Mutating a minibinder against a bacterial DUF3124 domain-containing protein

The surface covered by this 63-residue binder was a strand near the C-terminus of the target, a bacterial DUF3124 domain-containing protein, together with the neighbouring loops. None of the binders was made or assayed, so every structure and outcome here is computed rather than measured.

Target sequence: MRCEKKTILTVFMMILMITGIFPGHGNASSAISLLKGQSVYVPIYSHIYHGNRERPFDLTATLSIRNTDPKQEIILVSADYFDSDGKFLKNYVEKPVKLKNFATIRYIIKSKDKSGGSGAKFIVRWESKEPVNPPLIEAIMISTRSGQGISFISRGQAIKE

Starting binder: SSIDPEKMKDYTMEEALEVFRERGVTVREEGDSYVVEKDNLTARFPKNLPTGIAGHILYLLEQ

At the start, the binder's third strand ran alongside the target's, with Arg44, Thr42 and the loop residue Asn40 forming backbone hydrogen bonds to target Ser151, Ile153 and Arg155, respectively. Binder Glu37 formed a salt bridge with that arginine. The binder's third helix lay over target Tyr45, Ile48, Phe57, Ile150 and Phe152. Each variant was made from, and compared with, the best design up to that point, called the incumbent.

1. With D10N, predicted binding to the target held steady. Position 10, in the binder's first helix, made no lasting target contact as either aspartate or asparagine, so its charge appeared to matter little. The starting design remained the incumbent.

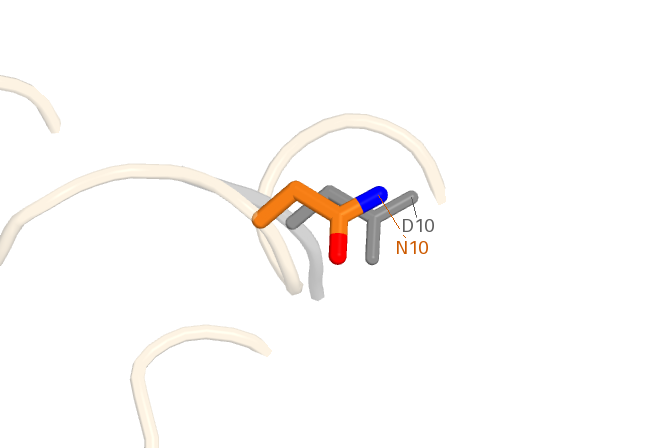
D10N, with no target residue near enough to draw; close-ups show the old side chain in gray, the new one in orange and target residues in blue. The close-ups each come from a single predicted structure, whose polar contacts are dashed; the description keeps to bonds found in a majority of the models.

2. The L60I variant's predicted grip was tighter than before. Leu60, in the third helix, had rested against target Tyr45, Ile48 and Ser118, with a backbone hydrogen bond to Tyr45. Isoleucine gave up that bond and Ser118 but reached target Phe152. Binder Leu41 also met Phe152 while leaving target Pro43, and binder Asn40 and Thr42 gained hydrogen bonds to target Arg155. Branching closer to the backbone probably suited this hydrophobic patch. L60I was carried forward.

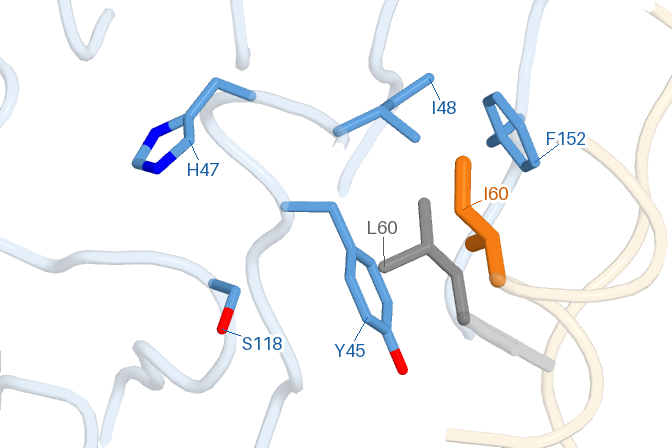
L60I beside target Tyr45, His47, Ile48, Ser118 and Phe152.

3. I57V was predicted to make a far poorer binder than the incumbent. Ile57, in the third helix, had nestled against target Ile150 and Phe152, whereas the valine variant could not be placed reliably on the target. Valine is only one carbon smaller, which suggested that this space needed filling precisely. The mutation was dropped.

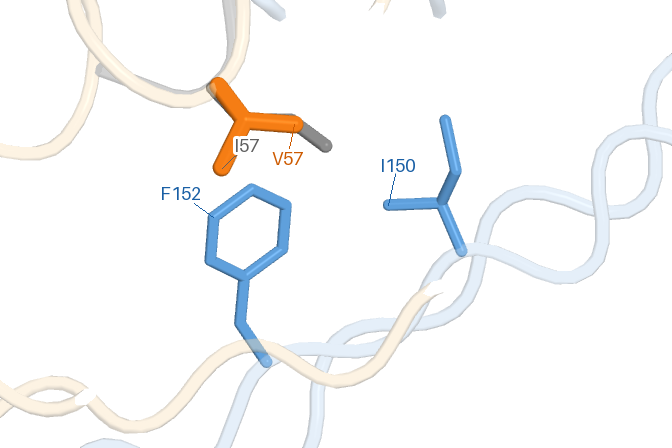
I57V overlaid on the earlier design's position, with target Ile150 and Phe152.

4. When R44L and I60S were tried together, modelled binding fell steeply. The binder shifted, although Leu44 kept the backbone bond to target Ser151. Ser60 touched only target Tyr45, losing Ile48 and Phe152, and binder Leu41 came away from Tyr45 and Phe152. A small polar side chain plausibly left the hydrophobic patch underfilled, but the two mutations could not be judged separately. Neither was kept.

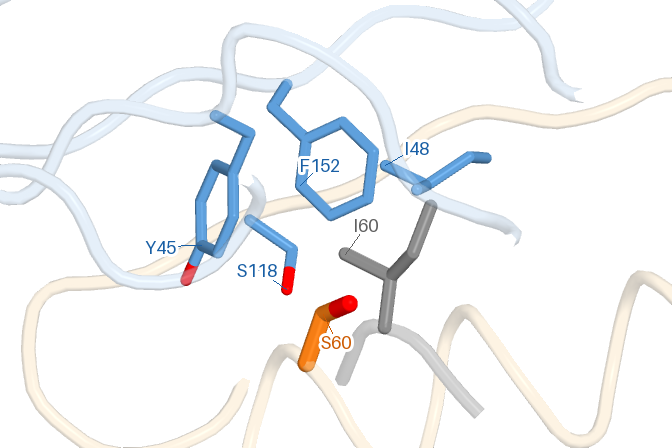
I60S with target Tyr45, Ile48, Ser118 and Phe152.

5. The variant carrying N40T and L49F had a much looser predicted grip. Both positions lay in binder loops: Asn40 had bonded to target Arg155 through backbone and side chain, and Leu49 had leaned on target Ile150. No dependable bound arrangement emerged. Either the loss of the amide or the added ring could have been responsible, and the pair was discarded.

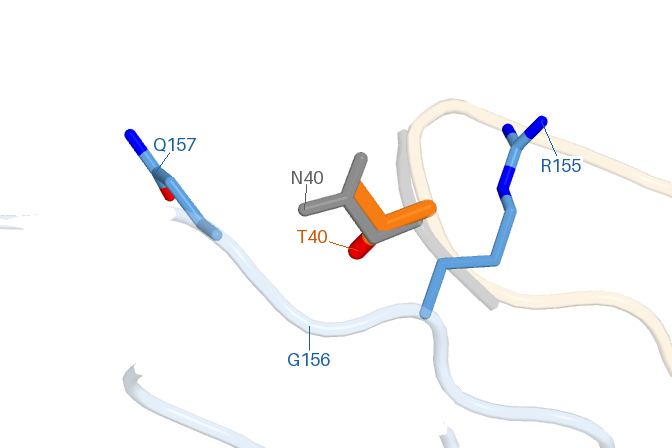
N40T near target Arg155, Gly156 and Gln157.

6. P5N with E6Q was expected to bind far more poorly than the incumbent. In the first helix, Pro5 had lain against target His50 and Glu6 had grazed it; their replacements only brushed target Arg53. The binder moved, gaining a hydrogen bond from its Asp4 to target Ser118 but losing the links from Glu37 and Thr42 to target Arg155. Removing a rigid proline or a negative charge may have unsettled the helix. Both mutations were rejected.

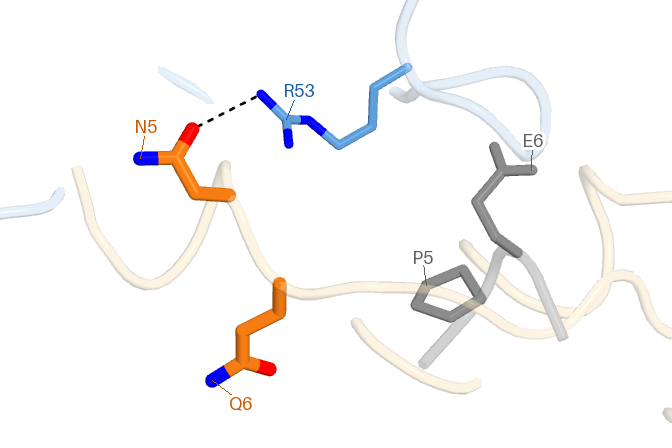
P5N and E6Q near target Arg53, with the old binder overlaid on the new position.

7. With L49M, binding dropped in the model. Methionine covered target Ile150 as leucine had, and binder Ile53 gained contact with target His50 and Ile150, but binder Thr42 lost its hydrogen bond to target Arg155. The longer, more flexible side chain perhaps seated this loop less well than compact leucine. Leu49 stayed.

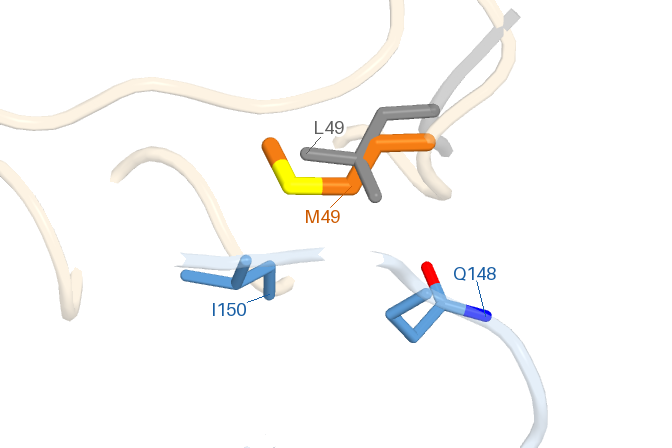
L49M beside target Gln148 and Ile150.

8. The I57D variant's computed grip was far looser than before. As with valine, no credible complex was found. Aspartate is shorter than isoleucine and would bring a charge against target Ile150 and Phe152, which could not replace the water it shed. Both substitutions pointed to a need for full hydrophobic bulk, and Ile57 was retained.

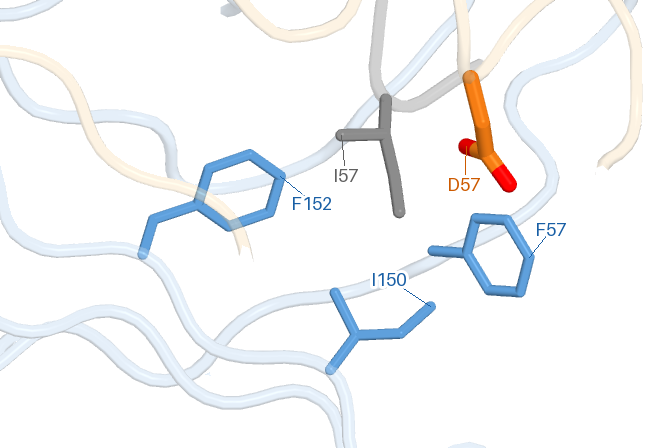
I57D overlaid on the earlier design's position, with target Phe57, Ile150 and Phe152.

9. R44L combined with L49M was predicted to be a much poorer binder than the incumbent. Leu44 still paired with target Ser151 and Met49 still met target Ile150, but binder Asn40 and Thr42 each lost a hydrogen bond to target Arg155. Since L49M alone had cost less, R44L seemed to add harm, perhaps because leucine suited this polar spot less well than arginine. Neither was adopted.

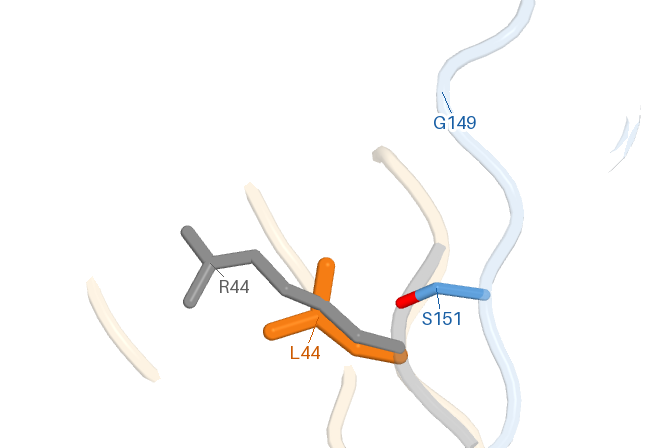
R44L beside target Gly149 and Ser151.

10. When L49F was tried alone, predicted binding fell sharply. The model could not settle on a placement for the binder, suggesting that a rigid ring did not fit where leucine had met target Ile150. This mutation was enough to account for variant 5, leaving the effect of N40T unknown. The incumbent stood.

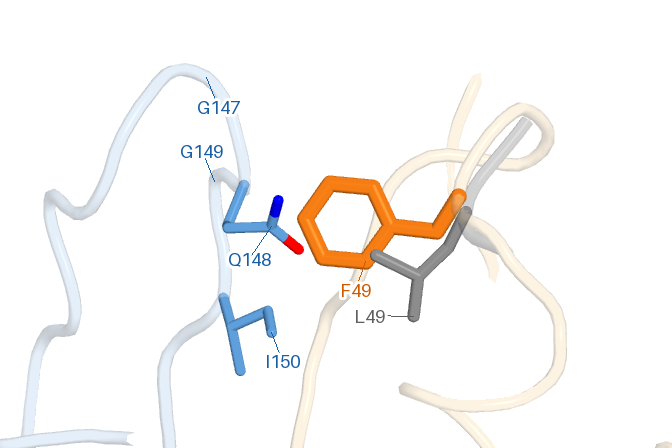
L49F overlaid on the earlier design's position, with target Gly147, Gln148, Gly149 and Ile150.

11. The variant with D39N and L61F had a tighter modelled grip than before. Loop position 39 lost its charge but kept its backbone hydrogen bond to target Arg155. In the third helix, Leu61 had made no lasting target contact, while Phe61 just reached target Phe152. The ring may have extended the hydrophobic cluster, but the contact was faint and neither mutation was tried alone. Both joined L60I in the incumbent.

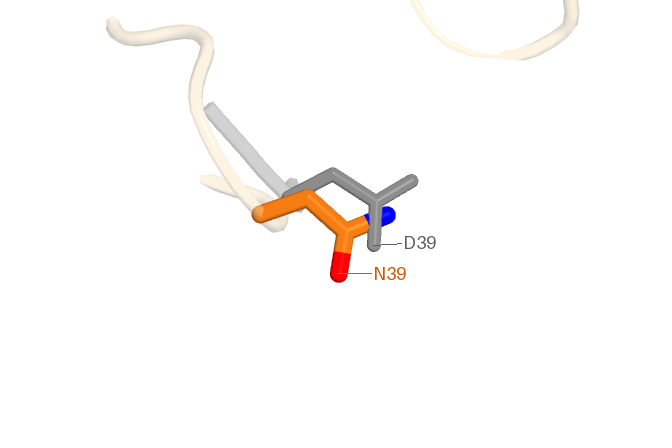
D39N, with no target residue within drawing range.

12. D4E was expected to give a far poorer binder than the incumbent. Asp4, just ahead of the first helix, had only skimmed target His50. Glu4 made no persistent contact, and binder His56 lost touch with target Pro56. These small changes did not explain so large a fall, though aspartate often caps the start of a helix better than glutamate. Asp4 was kept.

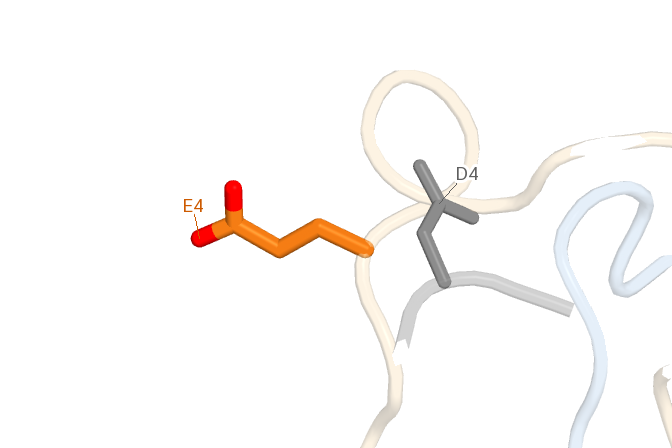
D4E with the old binder overlaid on the new position and no target residue near enough to draw.

13. With R23H, binding rose in the model. Neither side chain at this position in the second helix made lasting contact with the target. The gains came in the third helix, where Ile53 met target Pro56, and His56 and Ile57 met target Phe57. The effect was presumably indirect, through how the binder's helices settled. R23H was carried forward.

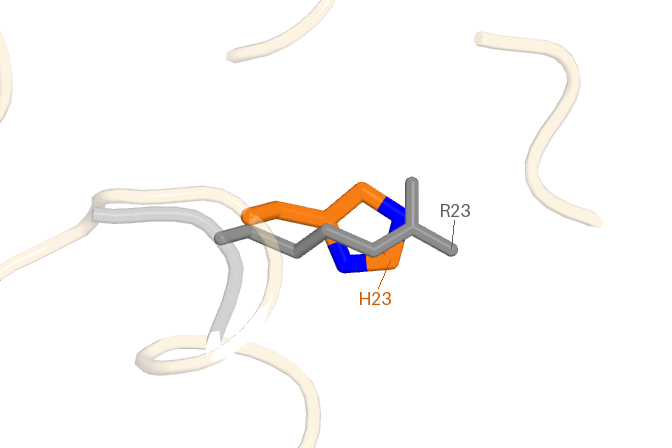
R23H, with no target residue close enough to appear.

14. The I53V variant's predicted grip was about the same as before. Valine in this third-helix position still lay against target Pro56 and Phe57, and binder His56 picked up target Arg55. Unlike position 57, this site tolerated losing a carbon, probably because the smaller side chain reached the same partners. The incumbent kept Ile53.

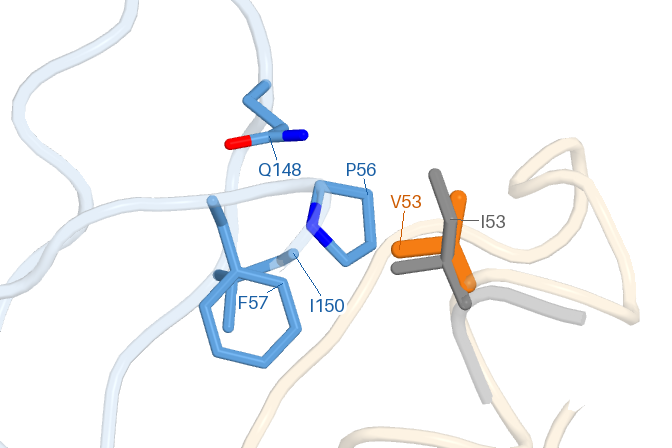
I53V with target Pro56, Phe57, Gln148 and Ile150.

15. L41A with A43S was predicted to bind much more poorly than the incumbent. In the third strand, Leu41 had spanned target Tyr45, Phe152 and Ser154, whereas alanine reached only Tyr45. Ser43 stayed against target Phe152 and added a hydrogen bond to the backbone of target Ser151, but binder Glu37 lost its salt bridge. The new bond apparently could not offset the losses, although neither mutation could be blamed individually. Both were dropped.

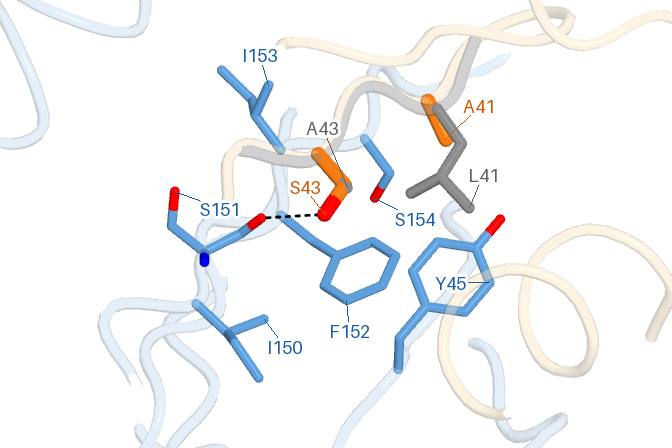
L41A and A43S with target Tyr45 and the strand from Ile150 to Ser154, the old binder overlaid on the new position.

16. With A43Y, computed binding dropped steeply. Alanine's methyl group had sat against target Phe152, and the tyrosine variant yielded no trustworthy complex. There was probably no room for a large ring between the paired strands and the binder's helix. Ala43 remained.

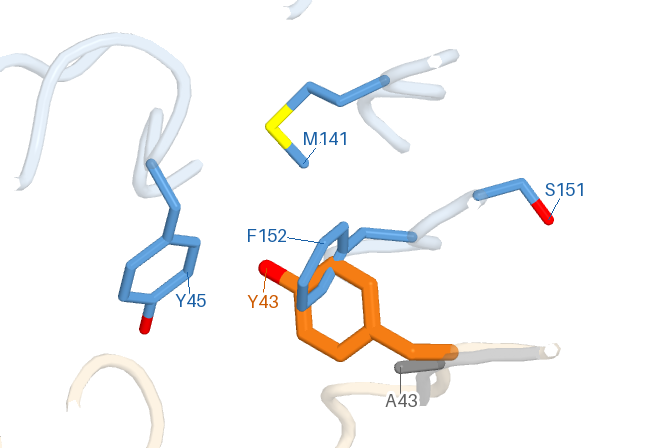
A43Y overlaid on the earlier design's position, with target Tyr45, Met141, Ser151 and Phe152.

17. The T42M variant's predicted grip was far looser than before. Methionine kept the backbone bond to target Ile153 and added side-chain contact with it, while binder His56 gained target Tyr49. However, binder Pro5 left target His50, and binder Ile53 and His56 left target Pro56. Threonine's branched side chain favors strands, so it may have helped hold the binder in shape. T42M was not kept.

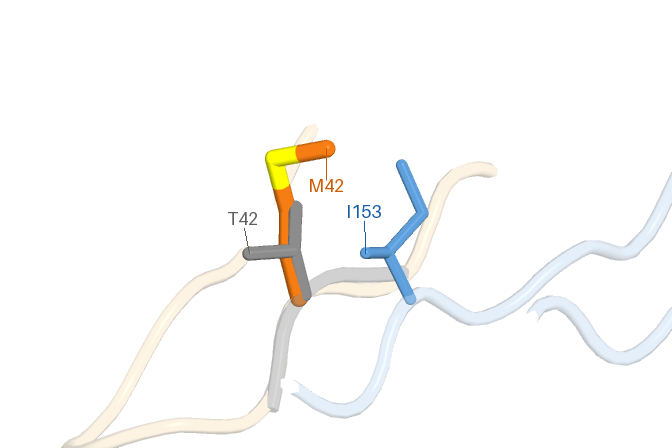
T42M beside target Ile153.

18. N39Y was expected to make a poorer binder than the incumbent. The backbone hydrogen bond to target Arg155 survived, so the contacts offered no explanation. Asparagine and aspartate both suit tight turns, which tyrosine may have supported less well in this loop. Asn39 stayed.

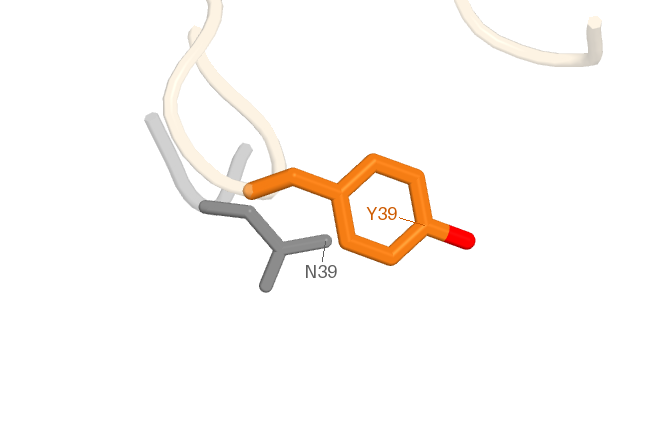
N39Y, with no target residue near enough to show.

The best design overall was variant 13, which carried R23H, D39N, L60I and L61F. It was predicted to bind far better than the starting design, and its interface was modelled with confidence.

Final binder: SSIDPEKMKDYTMEEALEVFREHGVTVREEGDSYVVEKNNLTARFPKNLPTGIAGHILYIFEQ

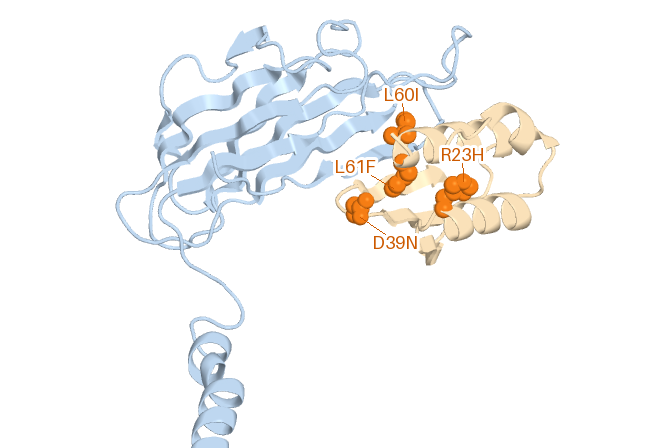
The whole final complex, with the target in pale blue, the binder in pale orange and side chains that differ from the start as orange spheres.

The predictions favored a binder that paired with the target's strand through the backbones of Asn40, Thr42 and Arg44, with Glu37 and the backbone of Asn39 engaging target Arg155. Side chains mattered even at these backbone contacts: threonine was preferred to methionine at 42, asparagine to tyrosine at 39, and probably arginine to leucine at 44.

Beside the strand, the predictions favored closely fitted hydrophobic side chains. Binder Leu41, a small Ala43, Ile57 and Ile60 surrounded target Phe152, and binder Leu49 covered target Ile150. Isoleucine or valine served at 53, against target Pro56 and Phe57. At the rim, binder Pro5 met target His50, and binder Tyr59 lay along target Ile48, Tyr49 and His50. His23 and Asp4 were preferred despite little or no direct contact, while Asn39 and Phe61 were supported as a pair.

The changes to avoid, by these predictions, were aromatic rings at binder positions 43 and 49, methionine at 49, and a smaller or charged side chain at 57. Shrinking Leu41 or Ile60, or replacing Pro5 and Glu6, also looked risky, though each was tried only in a double mutant.